The target is the bacterial arsenite efflux transporter metallochaperone ArsD.

Target sequence: MARLEIFEPARCCPSGVCGTNIDQGLVQFTADLEWVKSRGVEVERYNLAQQPDKFVQSEPVKNAMALAGDKCLPIILADGRIVAQNTYPDRSILARLAGLATE

Starting minibinder: NNNDHESSINKMFLLMIIKVIIRMIKEKSDDDDEAEEVVKDLRKIYNKLKNGGFKDLEELKDELKELAEKHPDFKEELETLIKVLDVI

In silico complex, binder last:
């Protein structure tokens, strides 16, 4: 199983809930990450506004953002390698990226 | 020299982070005069950094610390920038 790191764009509400505004796609992604974690996958989640140091300390993420700006976010690393950019994968894709058995 | 590529990447990343912080302040505090003043000051810092106007990163960090003291309501956002400078 791979260790996942999710590097997300700056938001006032990293979980998809910002006051009374709810981003249902981001709420679903959060639930899917919790499911992946419950399967024993290590998952770390970083927000550009709150943990920009983590972005700088990751060479693949820093290089991608220096080239393309923050529009390449979200970036997902599996064991330190970029496996997704500019997309929030669904649960089945997340499971494959984490190396969970799908069959 | 061997560090020119990395230094250029770090500068581009810093410029991008300043723009992200400006966007966040504007989204959080629309029509707020204090927010508009912080955004104006950050744009001056952005332009100075872009044009090579800082002697070193310590001077940049000092200006950000002064800005954070001037605008306590935005201290968290400004200290986030300082945190990047501590690891770059």
């Amino acid at each position: 199983m791979a260790r996942l790191e999710i590097f997300e764009p700056a938001r006032c509400c990293p979980s998809g809930v910002c006051g009374t505004n709810i981003d249902q796609g981001l709420v679903q992604f959060t639930a899917d990450l919790e499911w992946v974690k419950s399967r024993g996958v290590e998952v770390e989640r970083y927000n550009l506004a709150q943990q920009p140091d983590k972005f700088v300390q990751s060479e693949p993420v820093k290089n991608a953002m220096a080239l393309a700006g923050d529009k390449c976010l979200p970036i997902i690393l599996a064991d330190g390698r970029i496996v997704a950019q500019n997309t929030y994968p669904d649960r089945s894709i997340l499971a494959r990226l984490a190396g969970l058995a799908t069959e | 020299n061997n560090n020119d590529h990395e230094s250029s990447i770090n500068k581009m990343f810093l410029l991008m982070i300043i723009k992200v912080i400006i966007r966040m302040i504007k989204e959080k505090s629309d029509d707020d005069d204090e927010a508009e003043e912080v955004v104006k000051d950050l744009r001056k810092i952005y332009n100075k950094l872009k044009n090579g106007g800082f002697k070193d990163l310590e001077e940049l960090k000092d200006e950000l610390k002064e800005l954070a003291e001037k605008h306590p309501d935005f201290k968290e956002e400004l200290e986030t920038l300082i945190k990047v400078l501590d690891v770059i």

All structures and binding effects here are model predictions, so experiments might show something different.

Trial 1 makes V20L and M24A in the binder's first helix, where V20 rests against the target's L48 and D70, and M24 against its A10 and A49. The predicted verdict is destabilizing for binding, so the starting design remains the parent. L20 keeps only L48, and A24 has no steady contact, although binder V87 picks up target Q57. Lost packing is the likely cause, but either mutation could be responsible.

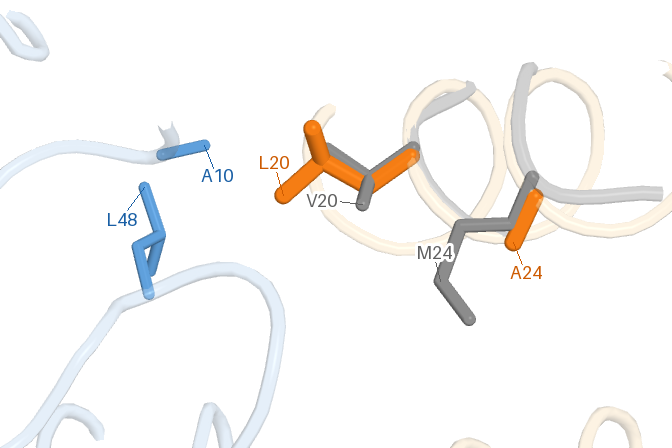
V20L and M24A near target A10 and L48, with the old binder overlaid on the new pose (old side chains gray, new ones orange, target residues blue). Here and below, any dashes link polar atoms that lie close in one sampled model; the discussion ignores those that don't recur across predictions.

Trial 2 pairs V20T with I21V. Binder V20 touches target L48 and D70, while I21 has no steady partner on ArsD. In silico, affinity falls far below the parent's. T20 only grazes target A10 and L48, and V21 stays off the interface. A hydroxyl may suit the greasy L48 side chain poorly, though I21V could also disturb the binder's own packing.

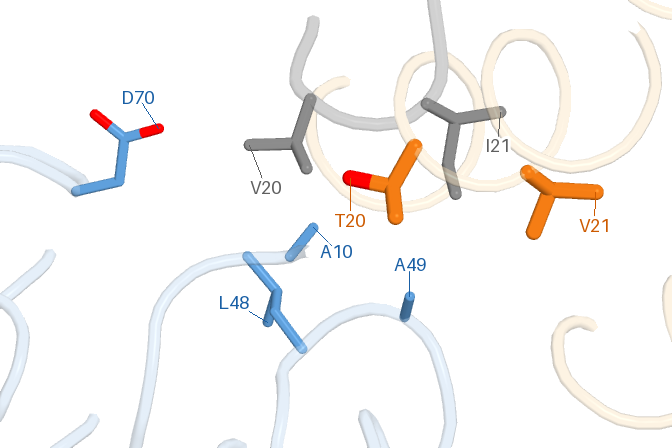
V20T and I21V with target A10, L48, A49 and D70.

Trial 3 combines M24F with V87M. Binder M24 lies against target A10 and A49, and V87, on helix 4, against target D53 and V56. The computed outcome is a decline in binding. Both new residues keep those partners, with F24 adding target R11 and M87 adding Q57, while binder M16 reaches target D70. One or both larger side chains may fit awkwardly despite touching more.

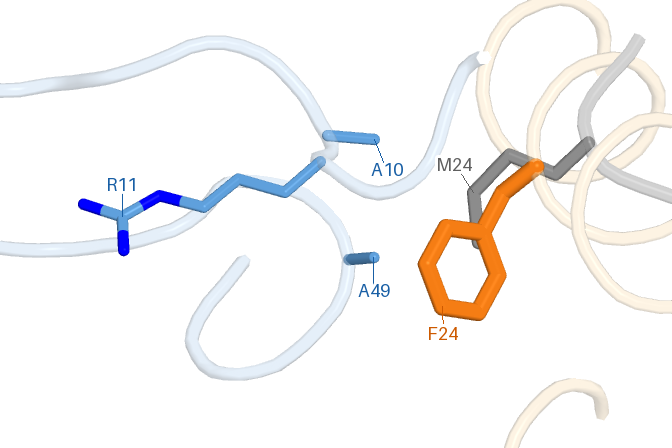
M24F with target A10, R11 and A49.

Trial 4 is I88R, at the binder's last residue, which sits against target V56. The model finds it strongly destabilizing for binding. The complex can no longer be placed reliably, so there are no new contacts to read. Presumably a long, charged side chain is a poor substitute for isoleucine against valine.

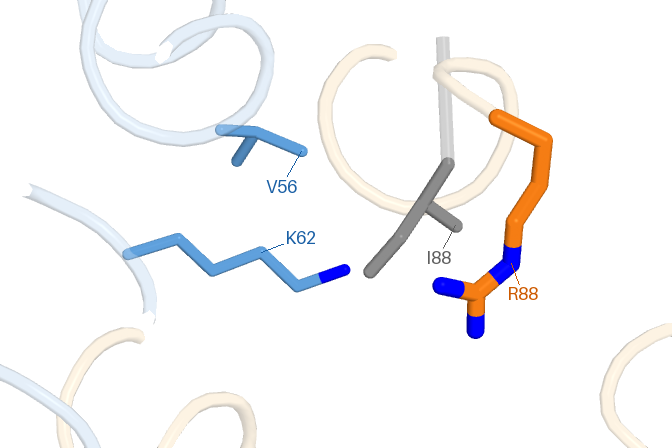
I88R with target V56 and K62.

Trial 5 makes V87A, shortening the side chain that meets target D53 and V56. Predicted affinity improves, and this variant becomes the parent. A87 still touches both residues, so a methyl group seems sufficient here and may let helix 4 settle more comfortably.

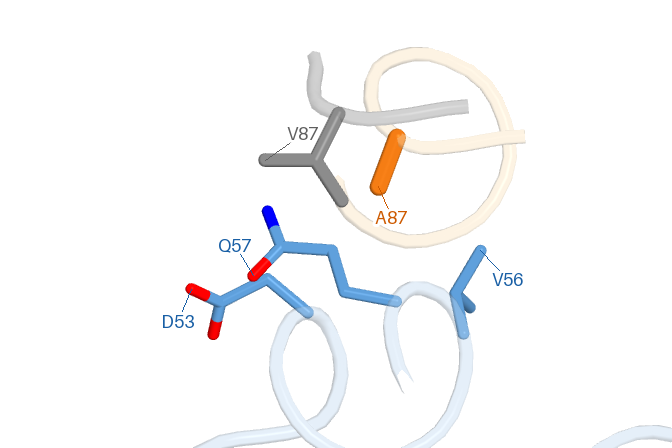
V87A with target D53, V56 and Q57.

Trial 6 brings T80V and V84A to helix 4, where T80 touches target P52, and V84 touches both P52 and V56. The modelled outcome is an improvement, and both mutations are carried forward. V80 covers target A49 as well as P52, while A84 only brushes its old partners. Replacing a hydroxyl with a methyl plausibly suits this nonpolar patch, and A84 may relieve crowding, but their effects can't be separated.

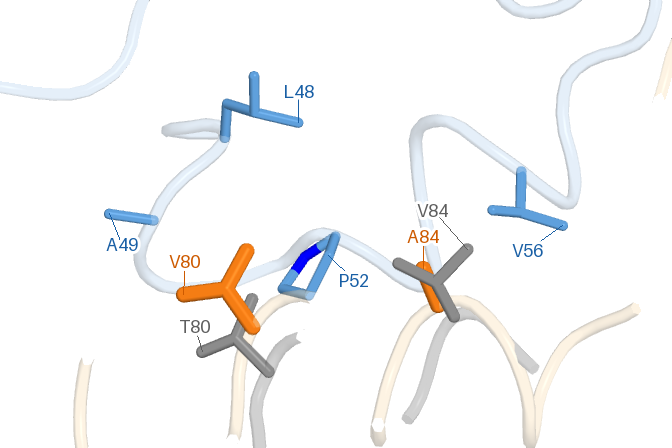
T80V and V84A with target L48, A49, P52 and V56.

Trial 7 tries A84L with I88R. Binder A84 skims target P52 and V56, and I88 leans on V56. The predicted verdict is a large loss of binding. No reliable bound arrangement emerges. I88R did the same by itself, so this says little about leucine at 84.

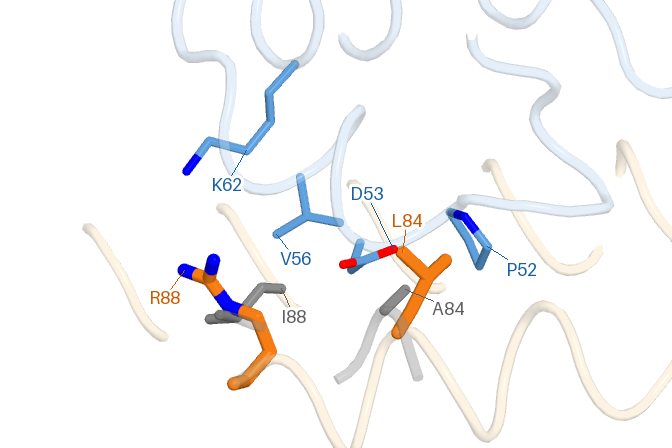
A84L and I88R with target P52, D53, V56 and K62.

Trial 8 is K44R, at a helix 2 position with no lasting target contact. In silico, affinity is about level with the parent, which is kept. R44 doesn't engage ArsD either, and preserving a charge away from the interface probably changes little.

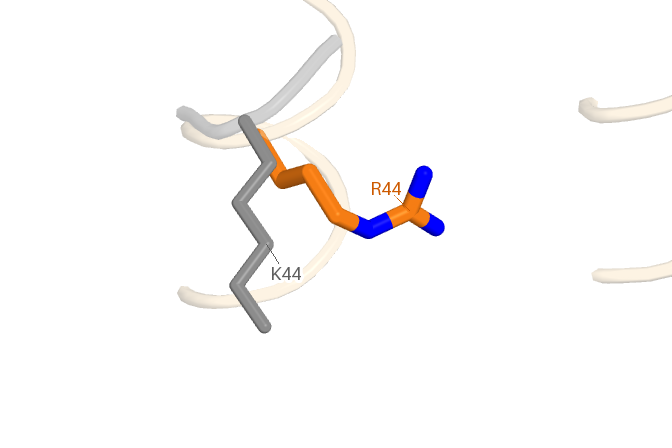
K44R, with no target residue near enough to draw.

Trial 9 makes I88G, removing the side chain that lies on target V56. The computed outcome is a steep decline. G88 hardly reaches V56. Since glycine adds neither charge nor bulk, this suggests that the isoleucine's hydrophobic packing matters in its own right.

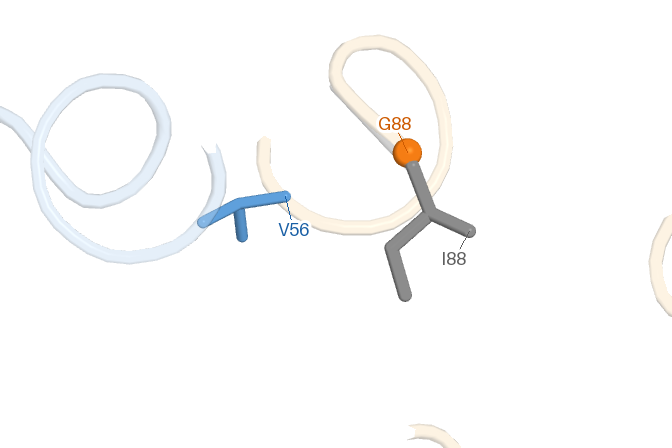
I88G with target V56.

Trial 10 pairs F13L with I88V. In the parent, F13 on helix 1 nestles among target V56, K62 and M65, and I88 also meets V56. The model rates the pair as strongly destabilizing for binding. Both replacements keep their partners, but binder I17 loses target L48, A87 gains target Q57, and K83 hydrogen-bonds to the backbone of target Q50. The smaller side chains may shift how the binder sits, though neither can be blamed individually.

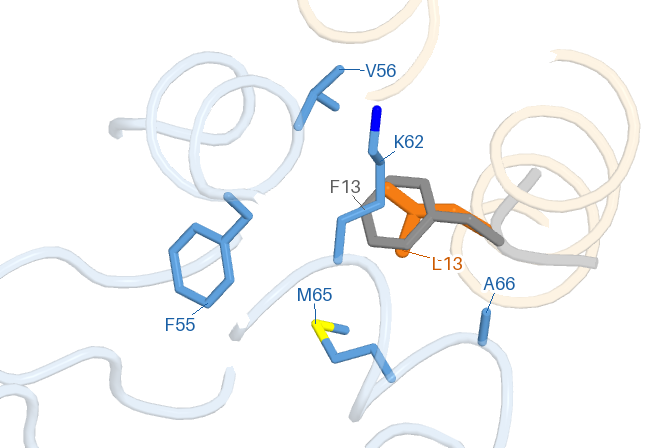
F13L with target F55, V56, K62, M65 and A66.

Trial 11 combines M16Y and A87R. Binder M16 lies across target M65, G69 and D70, while A87 meets target D53 and V56. Predicted affinity drops far below the parent's. Those contacts survive, Y16 adds a hydrogen bond to D70, and binder F13 gains target F55, but binder V20 loses D70. Crowding at either mutated site could outweigh the gains.

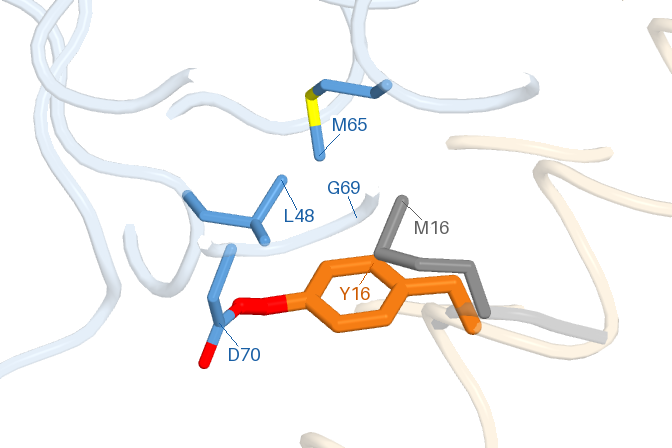
M16Y with target L48, M65, G69 and D70.

Trial 12 is E27A, at a helix 1 residue without a steady target partner. The modelled outcome is essentially no change, and the parent stays. A27 makes no stable contact either, so the glutamate's charge appears dispensable.

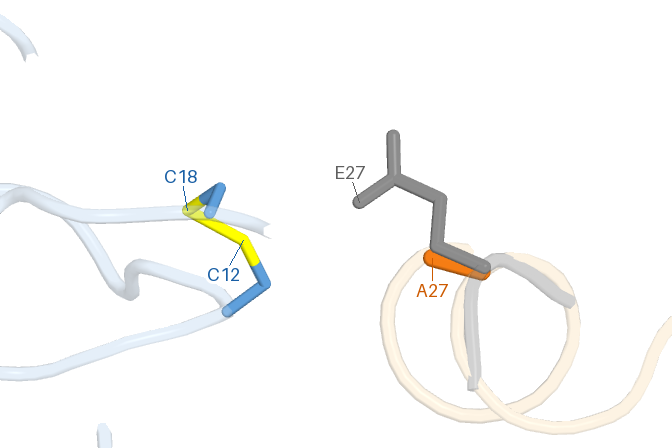
E27A with target C12 and C18.

Trial 13 makes R23E and A87I. Binder R23 forms a salt bridge with target D70, and A87 touches target D53 and V56. The computed verdict is strongly destabilizing for binding. E23 loses the bridge, while I87 keeps its partners and adds target Q57. Repulsion from D70, extra bulk at 87, or both could explain it.

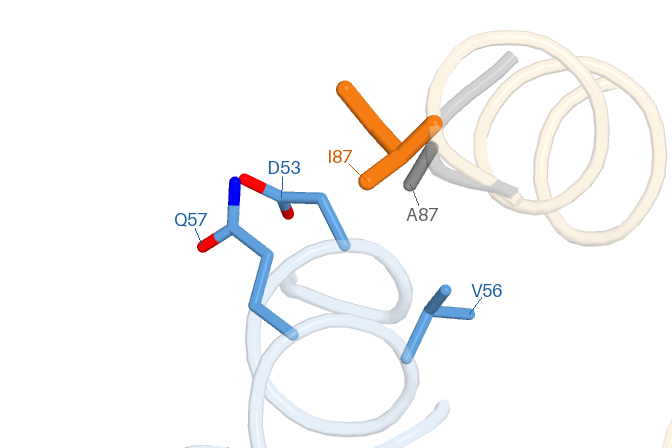
A87I with target D53, V56 and Q57.

Trial 14 is V20K, replacing the valine that sits on target L48 and D70. In silico, affinity declines sharply relative to the parent. K20 forms a salt bridge with D70 but gives up the packing on L48. A charge pair apparently can't repay the loss of a compact nonpolar fit.

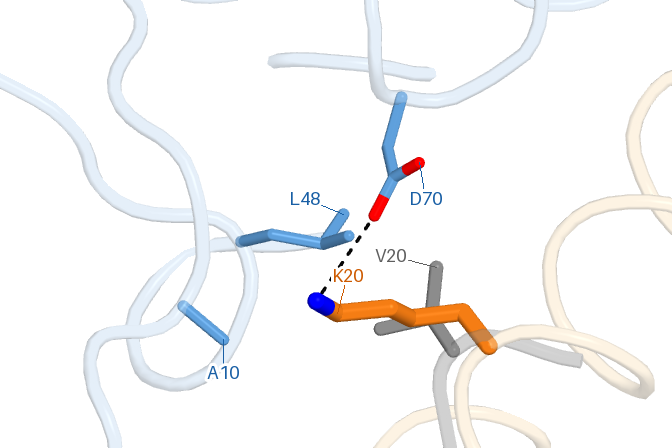
V20K with target A10, L48 and D70.

Trial 15 makes R23Q at the arginine that pairs with target D70. The predicted outcome is no real change, so R23 is retained. Q23 has no steady contact, which suggests the salt bridge contributes little. Its loss alone is therefore unlikely to explain trial 13.

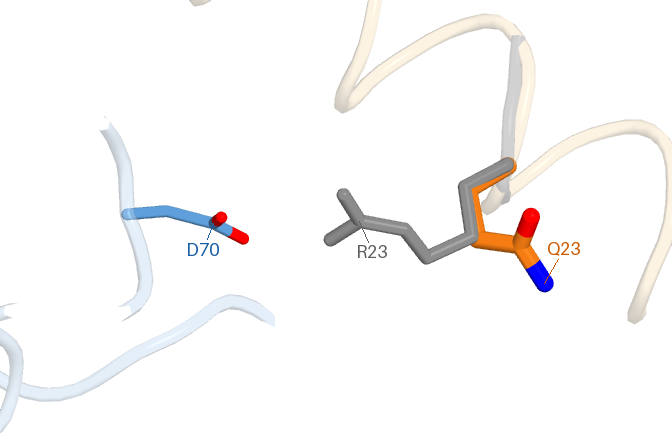
R23Q with target D70.

Trial 16 is E27D, shortening a side chain that has no regular contact with ArsD. The model's verdict is roughly neutral for binding, and the parent is unchanged. D27 also stays clear of the target, consistent with a tolerant position.

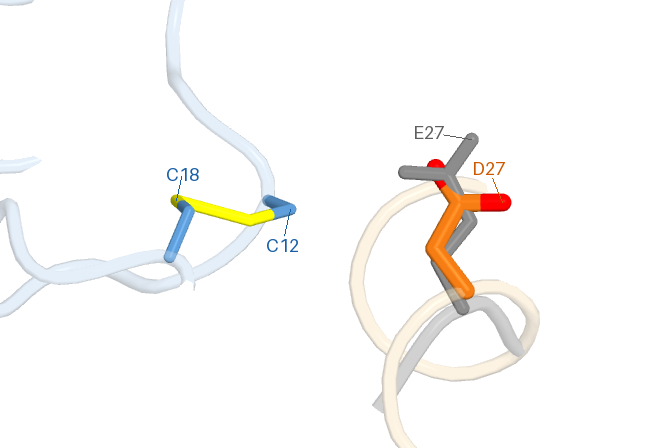
E27D with target C12 and C18.

Trial 17 makes M16A, trimming the methionine that spans target M65, G69 and D70. Computed affinity improves over the parent, and the mutation is kept. A16 only lightly touches M65 and G69, while binder F13 gains target F55. Less bulk may let helix 1 seat better. The F55 contact can't be the whole explanation, since it also appears in trial 11.

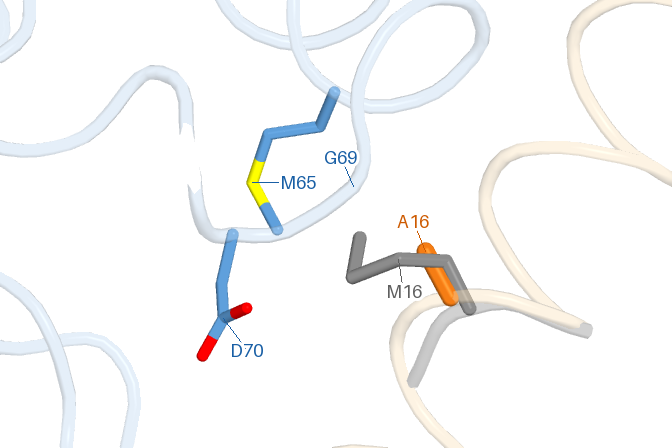
M16A with target M65, G69 and D70.

The best design carries M16A, T80V, V84A and V87A. Its interface is modelled with confidence, and it is predicted to bind far better than the start.

Final sequence: NNNDHESSINKMFLLAIIKVIIRMIKEKSDDDDEAEEVVKDLRKIYNKLKNGGFKDLEELKDELKELAEKHPDFKEELEVLIKALDAI

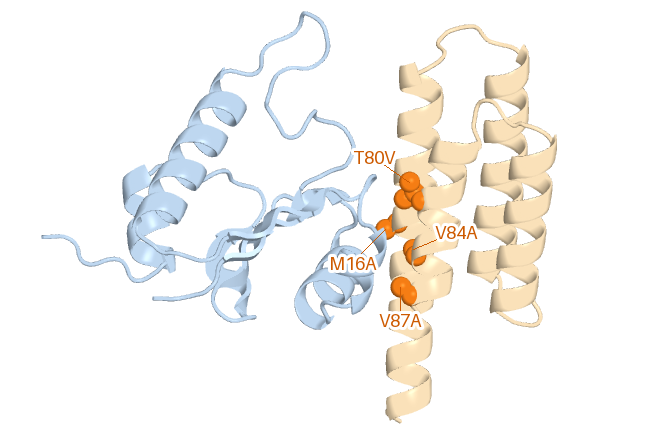
The final complex, with ArsD pale blue, the binder pale orange and the side chains that differ from the start as orange spheres.

For this face of ArsD, the predictions favor closely fitted hydrophobic packing from helix 1, helix 4 and the binder's C-terminus. The clearest preferences are isoleucine at 88 against target V56 and a compact, nonpolar valine at 20 against target L48. Aromatic F13, among target F55, V56, K62 and M65, also looks worth keeping, as does M24 on target A10, although both are changed only in pairs. The binder's E6, I9 and N10 meet target K62, and its M12, I17 and K83 meet target A66, L48 and P52 respectively, but their importance is untested.

Around these residues, the predictions favor alanine at binder positions 16 and 87, and valine at 80 together with alanine at 84. Positions 27 and 44 tolerate the substitutions tried, and 23 accepts glutamine. They argue against lysine at 20 and arginine or glycine at 88. With less certainty, because the mutations come in pairs, they also argue against threonine or leucine at 20, an acid at 23, and bulky residues at 16 or 87, even when those add contacts.